Interviewer: What is the target, and where does the binder sit?

Designer: It is a cytochrome c biogenesis protein from Bacillota. The site is a helical surface with neighbouring loops, mixing small nonpolar side chains with charged ones.

Interviewer: The target sequence is: MMYLKVEVYIPEKDHHEMMNALNEAGLLGQGNYDYVFSATKVVGHWRPLPGADPTIGEVGEISREPELKIEFRIEQPQRQAVEAIIRANHPYEEPAINFIPLDISDGEQ

The starting 79-residue minibinder is: NSAFRAVKEVIASYAEEPVDSEDDRAYILRRLEEAPEGDMDELEEIALELQERVNKSEASIEQMRLLLFAVRQAREKSR

The predicted pose of the binder on its target:
């Protein structure tokens, strides 16, 4: 089975809704546990350019916003459904989401 | 919105390998192209019709479960 690491960035106040939806779908399970993910506090940085319609900040101004970097593992066939669930439960229209192929050291998965 | 497009991509992806009939695959893909932007009810209907047309392997059943979950999530949040 091929696995992917999911990295998604989200304001802390919004993450429970997203993580609850993922867990309800059965996507955060490992063995006899569910709701398995890690969350790291980060400061997001970006500058909207001409043509952007920024939700936060203004064109030409560097934005610095506290966020969580959420990390968890999925199976590759789940990739597109996971993205759809994340986008349905994320406050941003264009959230930052990464899917990274993994070589799992544990053979049970 | 981005949820609508993401769901549309899942349906298109799940219509490829698990659907053996070229006529069924073409039907599903045509319905996706014709779906009005943002119409999550139409996407759910298309997903249900896809479910009838995929093989009944364990993998296809799980894929369809996840697809329908994603569609319902997107519908709830679009209201």
């Amino acid at each position: 089975m091929m696995y992917l690491k999911v990295e998604v960035y989200i304001p802390e106040k919004d993450h429970h809704e997203m993580m609850n939806a993922l867990n309800e779908a059965g996507l955060l399970g490992q063995g006899n546990y569910d709701y398995v993910f890690s969350a790291t506090k980060v400061v997001g940085h970006w500058r909207p350019l001409p043509g952007a319609d920024p939700t936060i900040g203004e064109v030409g101004e560097i934005s610095r916003e506290p966020e969580l970097k959420i990390e968890f593992r999925i199976e590759q066939p789940q990739r597109q459904a996971v993205e759809a669930i994340i986008r349905a439960n994320h406050p941003y229209e264009e959230p930052a989401i990464n899917f990274i192929p993994l070589d799992i050291s544990d053979g049970e998965q | 919105n981005s949820a609508f497009r993401a769901v549309k991509e899942v349906i298109a992806s799940y219509a490829e390998e698990p659907v053996d009939s070229e006529d069924d695959r073409a039907y599903i893909l045509r319905r996706l192209e014709e779906a009005p932007e943002g119409d999550m009810d139409e996407l759910e209907e298309i997903a249900l019709e896809l479910q009838e047309r995929v093989n009944k392997s364990e993998a296809s059943i799980e894929q369809m479960r996840l697809l329908l979950f994603a569609v319902r999530q997107a519908r709830e949040k679009s209201r």

How do they meet?

Designer: Through the binder's first and fourth helices. Every structure and every shift in binding here is a prediction, not a measurement.

Interviewer: What happens with binder mutations Ala6 to Asp and Lys77 to Arg?

Designer: Predicted binding is much weaker. Asp6 trades contact with target Ala84 for a salt bridge to Arg87. Arg77 reaches the target backbone at Ala88 and His90, but loses lysine's salt bridge to Glu17. Either exchange could be costly.

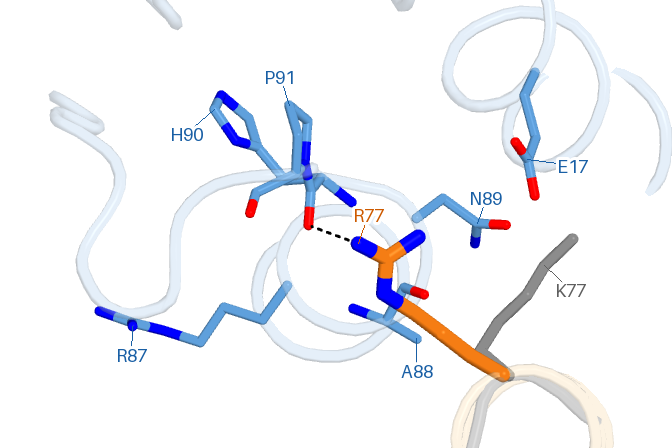
Lys77 to Arg, old side chain gray and new orange, with target residues including Glu17, Ala88 and His90 in blue. Dashes in these pictures mark polar contacts in a single prediction; the description keeps to bonds found in a majority of the models.

Interviewer: And Ser2 to Asp with Tyr14 to Phe?

Designer: That mutant is far less likely to bind, by the model, and has no reliable placement. Ser2 ordinarily hydrogen-bonds with target Glu93, which might repel aspartate. Tyr14 only grazes target Pro77 and Ala81, though its mutation may contribute.

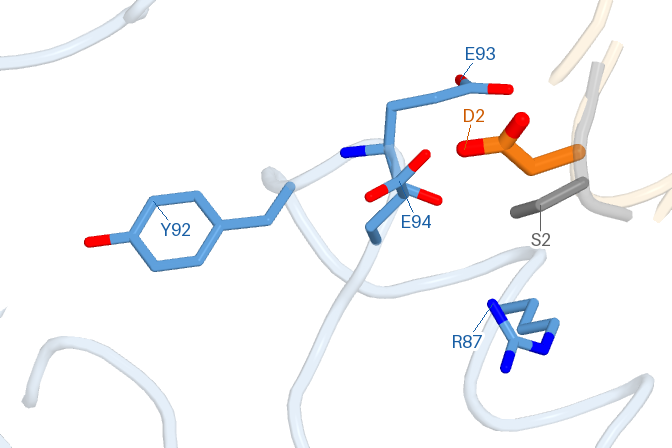
Ser2 to Asp, overlaid on the earlier pose, near target Arg87, Glu93 and Glu94.

Interviewer: What about Ala3 to Val with Val10 to Phe?

Designer: Predicted binding is stronger, making this the working design. Val3 still rests against target Arg87 and Ala88, while the larger Phe10 reaches Ala81 as well as Gln80. The ring plausibly covers more surface, but the mutations' effects aren't separated.

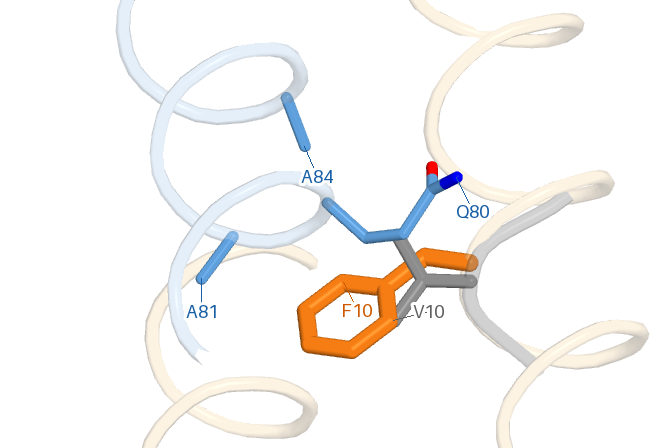
Val10 to Phe beside target Gln80, Ala81 and Ala84.

Interviewer: Arg5 to Tyr and Arg65 to Trp?

Designer: Binding becomes much less likely, by the model. Tyr5 loses a salt bridge to target Glu94, and Trp65 leans on target Ala25 without arginine's hydrogen bond to its backbone. Aromatic bulk apparently doesn't repay those polar contacts.

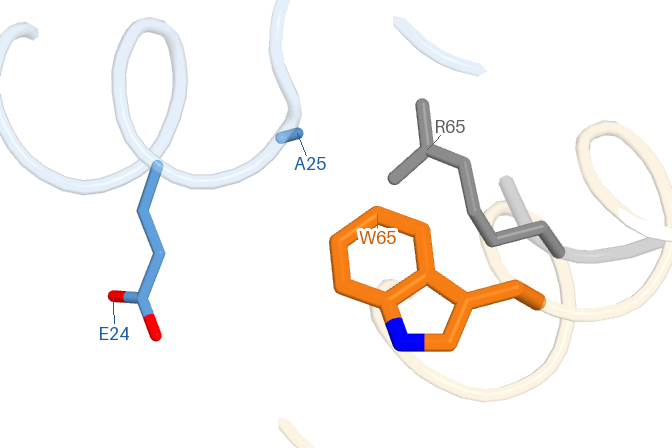
Arg65 to Trp beside target Glu24 and Ala25.

Interviewer: How about Val3 back to Ala, with Gln51 to Arg?

Designer: The pair strengthens predicted binding, and both carry forward. Ala3 touches the same target residues as valine, and position 51, on the binder's third helix, has no lasting target contact either way. The contacts don't explain the gain.

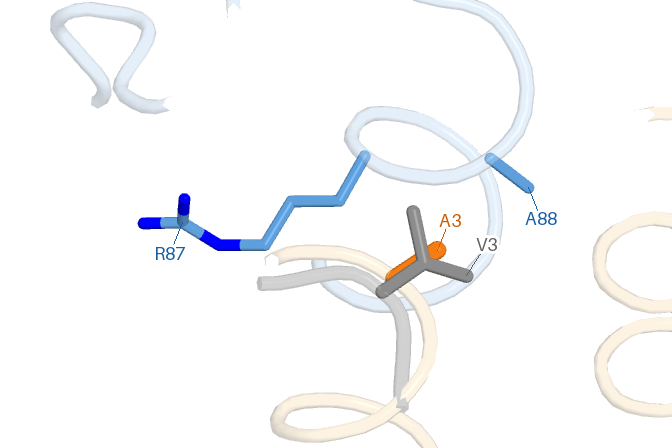
Val3 to Ala beside target Arg87 and Ala88.

Interviewer: What does Phe10 to Lys do?

Designer: It greatly weakens predicted binding, leaving no dependable pose. A flexible, charged chain seems a poor substitute for the ring lying against target Gln80 and Ala81.

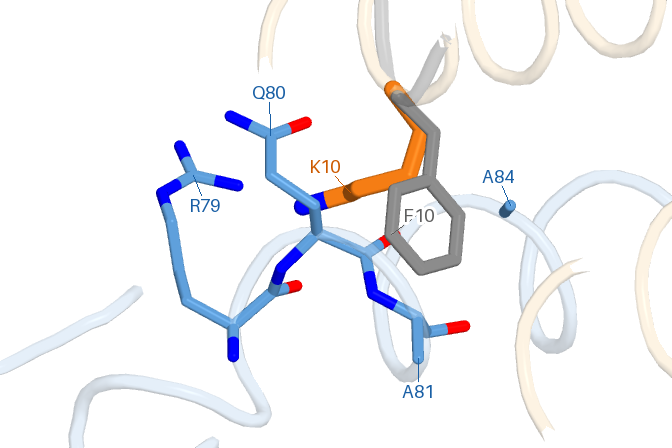
Phe10 to Lys, overlaid on the earlier pose, near target Arg79, Gln80 and Ala81.

Interviewer: And Ser2 to Asn with Phe69 to Leu?

Designer: Predicted binding is far weaker. Asn2 still hydrogen-bonds to target Glu93, but binder Arg5 loses its salt bridge. Phe69 spans target Ala21, Glu24, Ala25 and Ile85, whereas leucine reaches only Ala25, probably leaving that patch poorly covered.

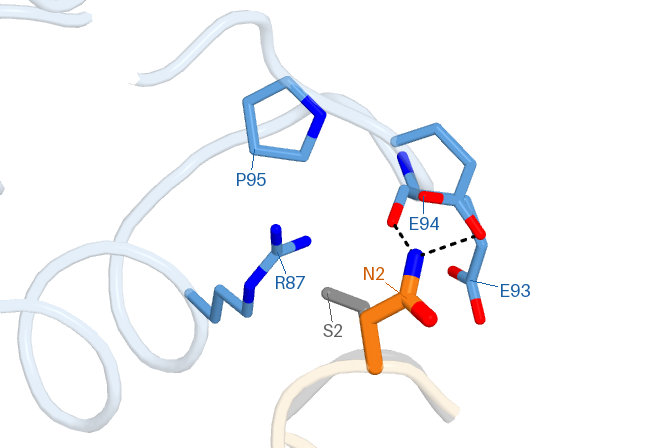
Ser2 to Asn beside target Arg87, Glu93 and Glu94.

Interviewer: Ala6 to Trp and Ala74 to Glu?

Designer: By the model, this mutant is much less likely to bind, and its placement is uncertain. Ala6 fits against target Glu83, Ala84 and Arg87, where tryptophan may lack room. Glu74 would also put charge near target Ala88.

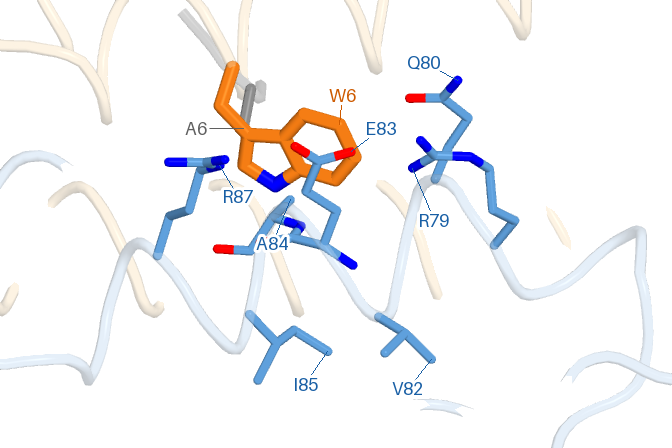
Ala6 to Trp, overlaid on the earlier pose, near target Glu83, Ala84 and Arg87.

Interviewer: How does Phe10 to Ser fare?

Designer: Predicted binding weakens. Serine hydrogen-bonds to the backbone of target Gln80 but no longer reaches Ala81, and neither does binder Leu66. Together with the lysine mutant, this suggests that position 10 prefers nonpolar bulk.

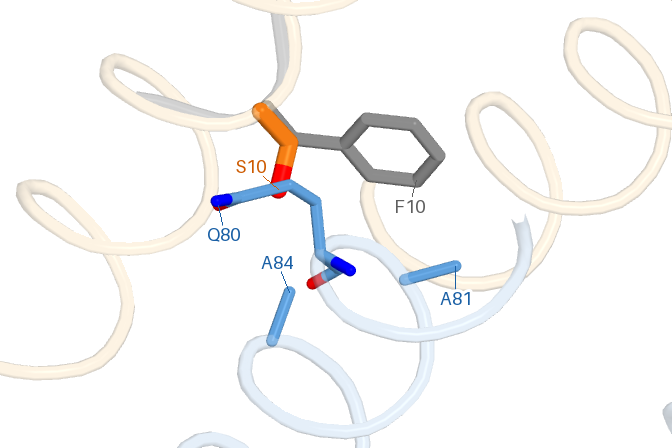
Phe10 to Ser beside target Gln80, Ala81 and Ala84.

Interviewer: And Ser13 to Asp?

Designer: Predicted binding is essentially unchanged, so serine stays. Both side chains touch target Gln80, a neutral residue that offers the new charge no salt bridge.

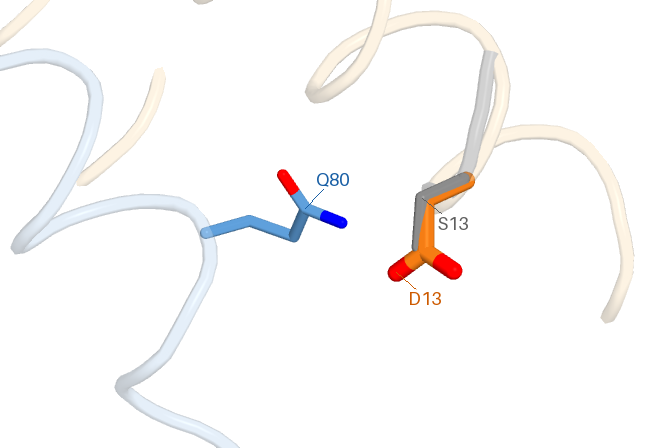
Ser13 to Asp beside target Gln80.

Interviewer: What about Ser2 to Leu with Ala70 to Val?

Designer: Much weaker predicted binding follows, with no trustworthy pose. Leucine lacks serine's hydroxyl for bonding to target Glu93, and valine might crowd target Ala84 and Ile85, which Ala70 just brushes.

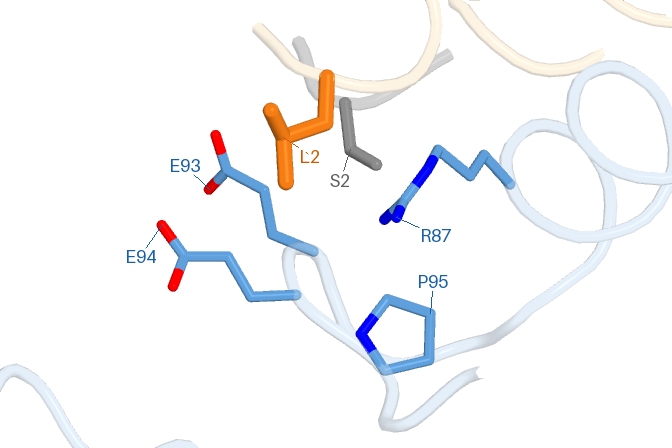
Ser2 to Leu, overlaid on the earlier pose, near target Arg87, Glu93 and Glu94.

Interviewer: Pro18 to Tyr?

Designer: This mutant is more likely to bind, by the model, and becomes the working design. Neither residue consistently touches the target, so contacts offer no explanation. Proline lacks a backbone amide hydrogen, and replacing it might steady the first helix.

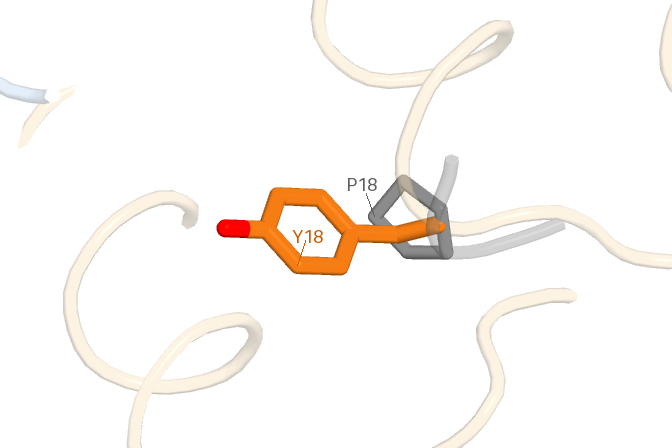
Pro18 to Tyr, with no target residue close enough to draw.

Interviewer: What do Arg5 to Glu and Leu66 to Ile give?

Designer: Weaker predicted binding. Glu5 cannot form arginine's salt bridge with target Glu94. Leu66 sits against target Leu27 and Ala81, which isoleucine, branching nearer the backbone, only skims.

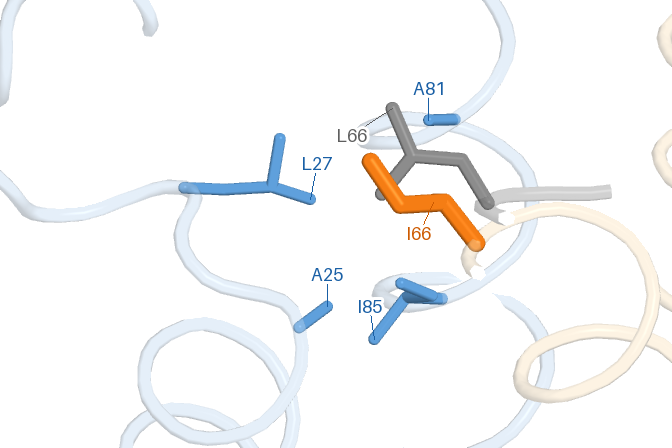
Leu66 to Ile beside target Ala25, Leu27, Ala81 and Ile85.

Interviewer: And Ala59 to Glu with Leu66 to Ile?

Designer: This pair is also less likely to bind, by the model. Position 59 makes no regular target contact. In both Ile66 mutants, packing there loosens and binder Gln63 loses its hydrogen bond to target Pro77, which implicates isoleucine without isolating it.

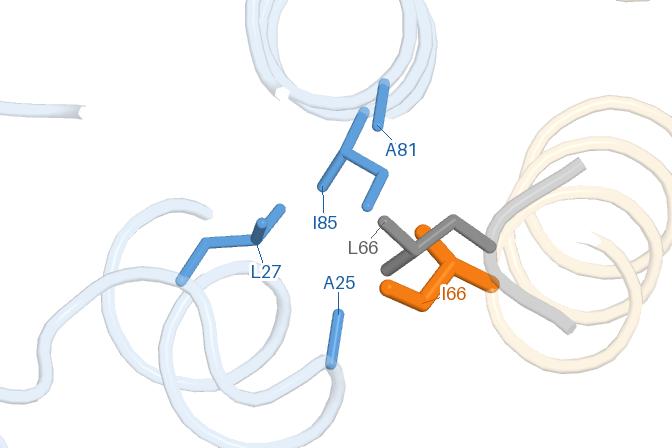
Leu66 to Ile among target Ala25, Leu27, Ala81 and Ile85.

Interviewer: How about Asn1 to Met with Asn55 to Gln?

Designer: Predicted binding holds about level, and neither is kept. Met1 gains backbone hydrogen bonds to target Arg87 and Glu94, perhaps offset by losing Ser2's bond to Glu93 and Arg5's salt bridge. Position 55 remains without a stable target partner.

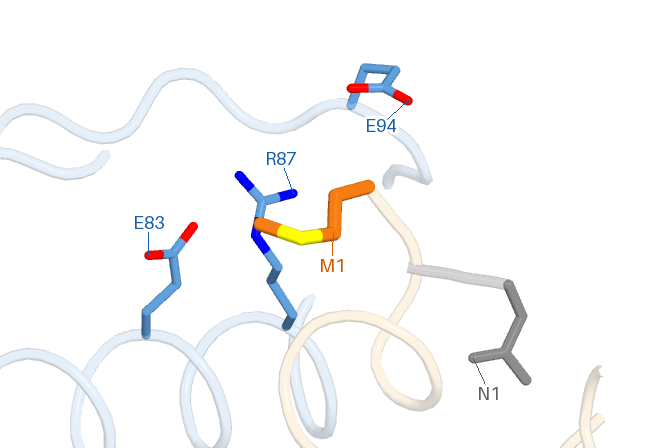
Asn1 to Met, with the old binder overlaid on the new pose, near target Glu83, Arg87 and Glu94.

Interviewer: Ser2 to Trp and Arg65 to Gln?

Designer: They make predicted binding far weaker. Trp2 hydrogen-bonds to target Glu94 instead of Glu93, while binder Arg5 loses its salt bridge. Gln65 gives up the bond to target Ala25. Either mutation could be responsible.

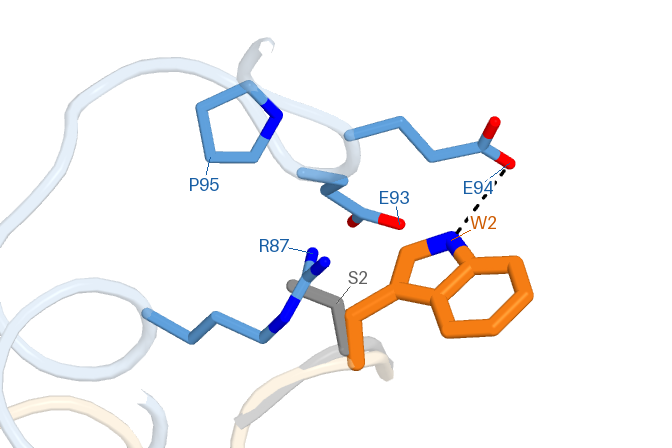
Ser2 to Trp beside target Arg87, Glu93 and Glu94.

Interviewer: Which design comes out best?

Designer: The one carrying Val10 to Phe, Pro18 to Tyr and Gln51 to Arg, which has a confidently modelled interface and is far more likely to bind than the start, by the model. Its sequence is: NSAFRAVKEFIASYAEEYVDSEDDRAYILRRLEEAPEGDMDELEEIALELRERVNKSEASIEQMRLLLFAVRQAREKSR

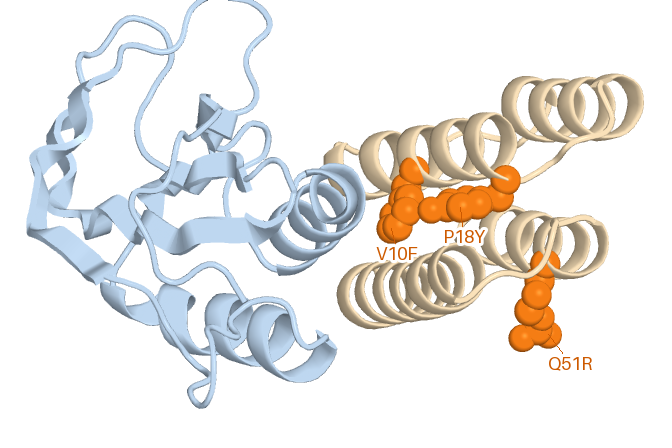
The final complex, target pale blue and binder pale orange, with side chains that differ from the start as orange spheres.

Interviewer: So what does this target want from a binder?

Designer: The predictions favor nonpolar bulk against its helices: binder Phe10 on target Gln80 and Ala81, Leu66 on Leu27 and Ala81, and Phe69 across Ala21, Glu24, Ala25 and Ile85. Small alanines seem to suit binder positions 3 and 6.

Around these, they favor polar links from binder to target: Ser2, Gln63 and Arg65 to the backbones of Glu93, Pro77 and Ala25 respectively, Gln73 to Asn89, and salt bridges from Arg5 to Glu94 and Lys77 to Glu17. Away from the interface, they prefer Tyr18 to proline.

They disfavor lysine or serine at binder position 10. Less certainly, because those mutations come in pairs, they argue against replacing Ser2 or the interface's positive side chains, enlarging Ala6, shrinking Phe69 or putting isoleucine at 66.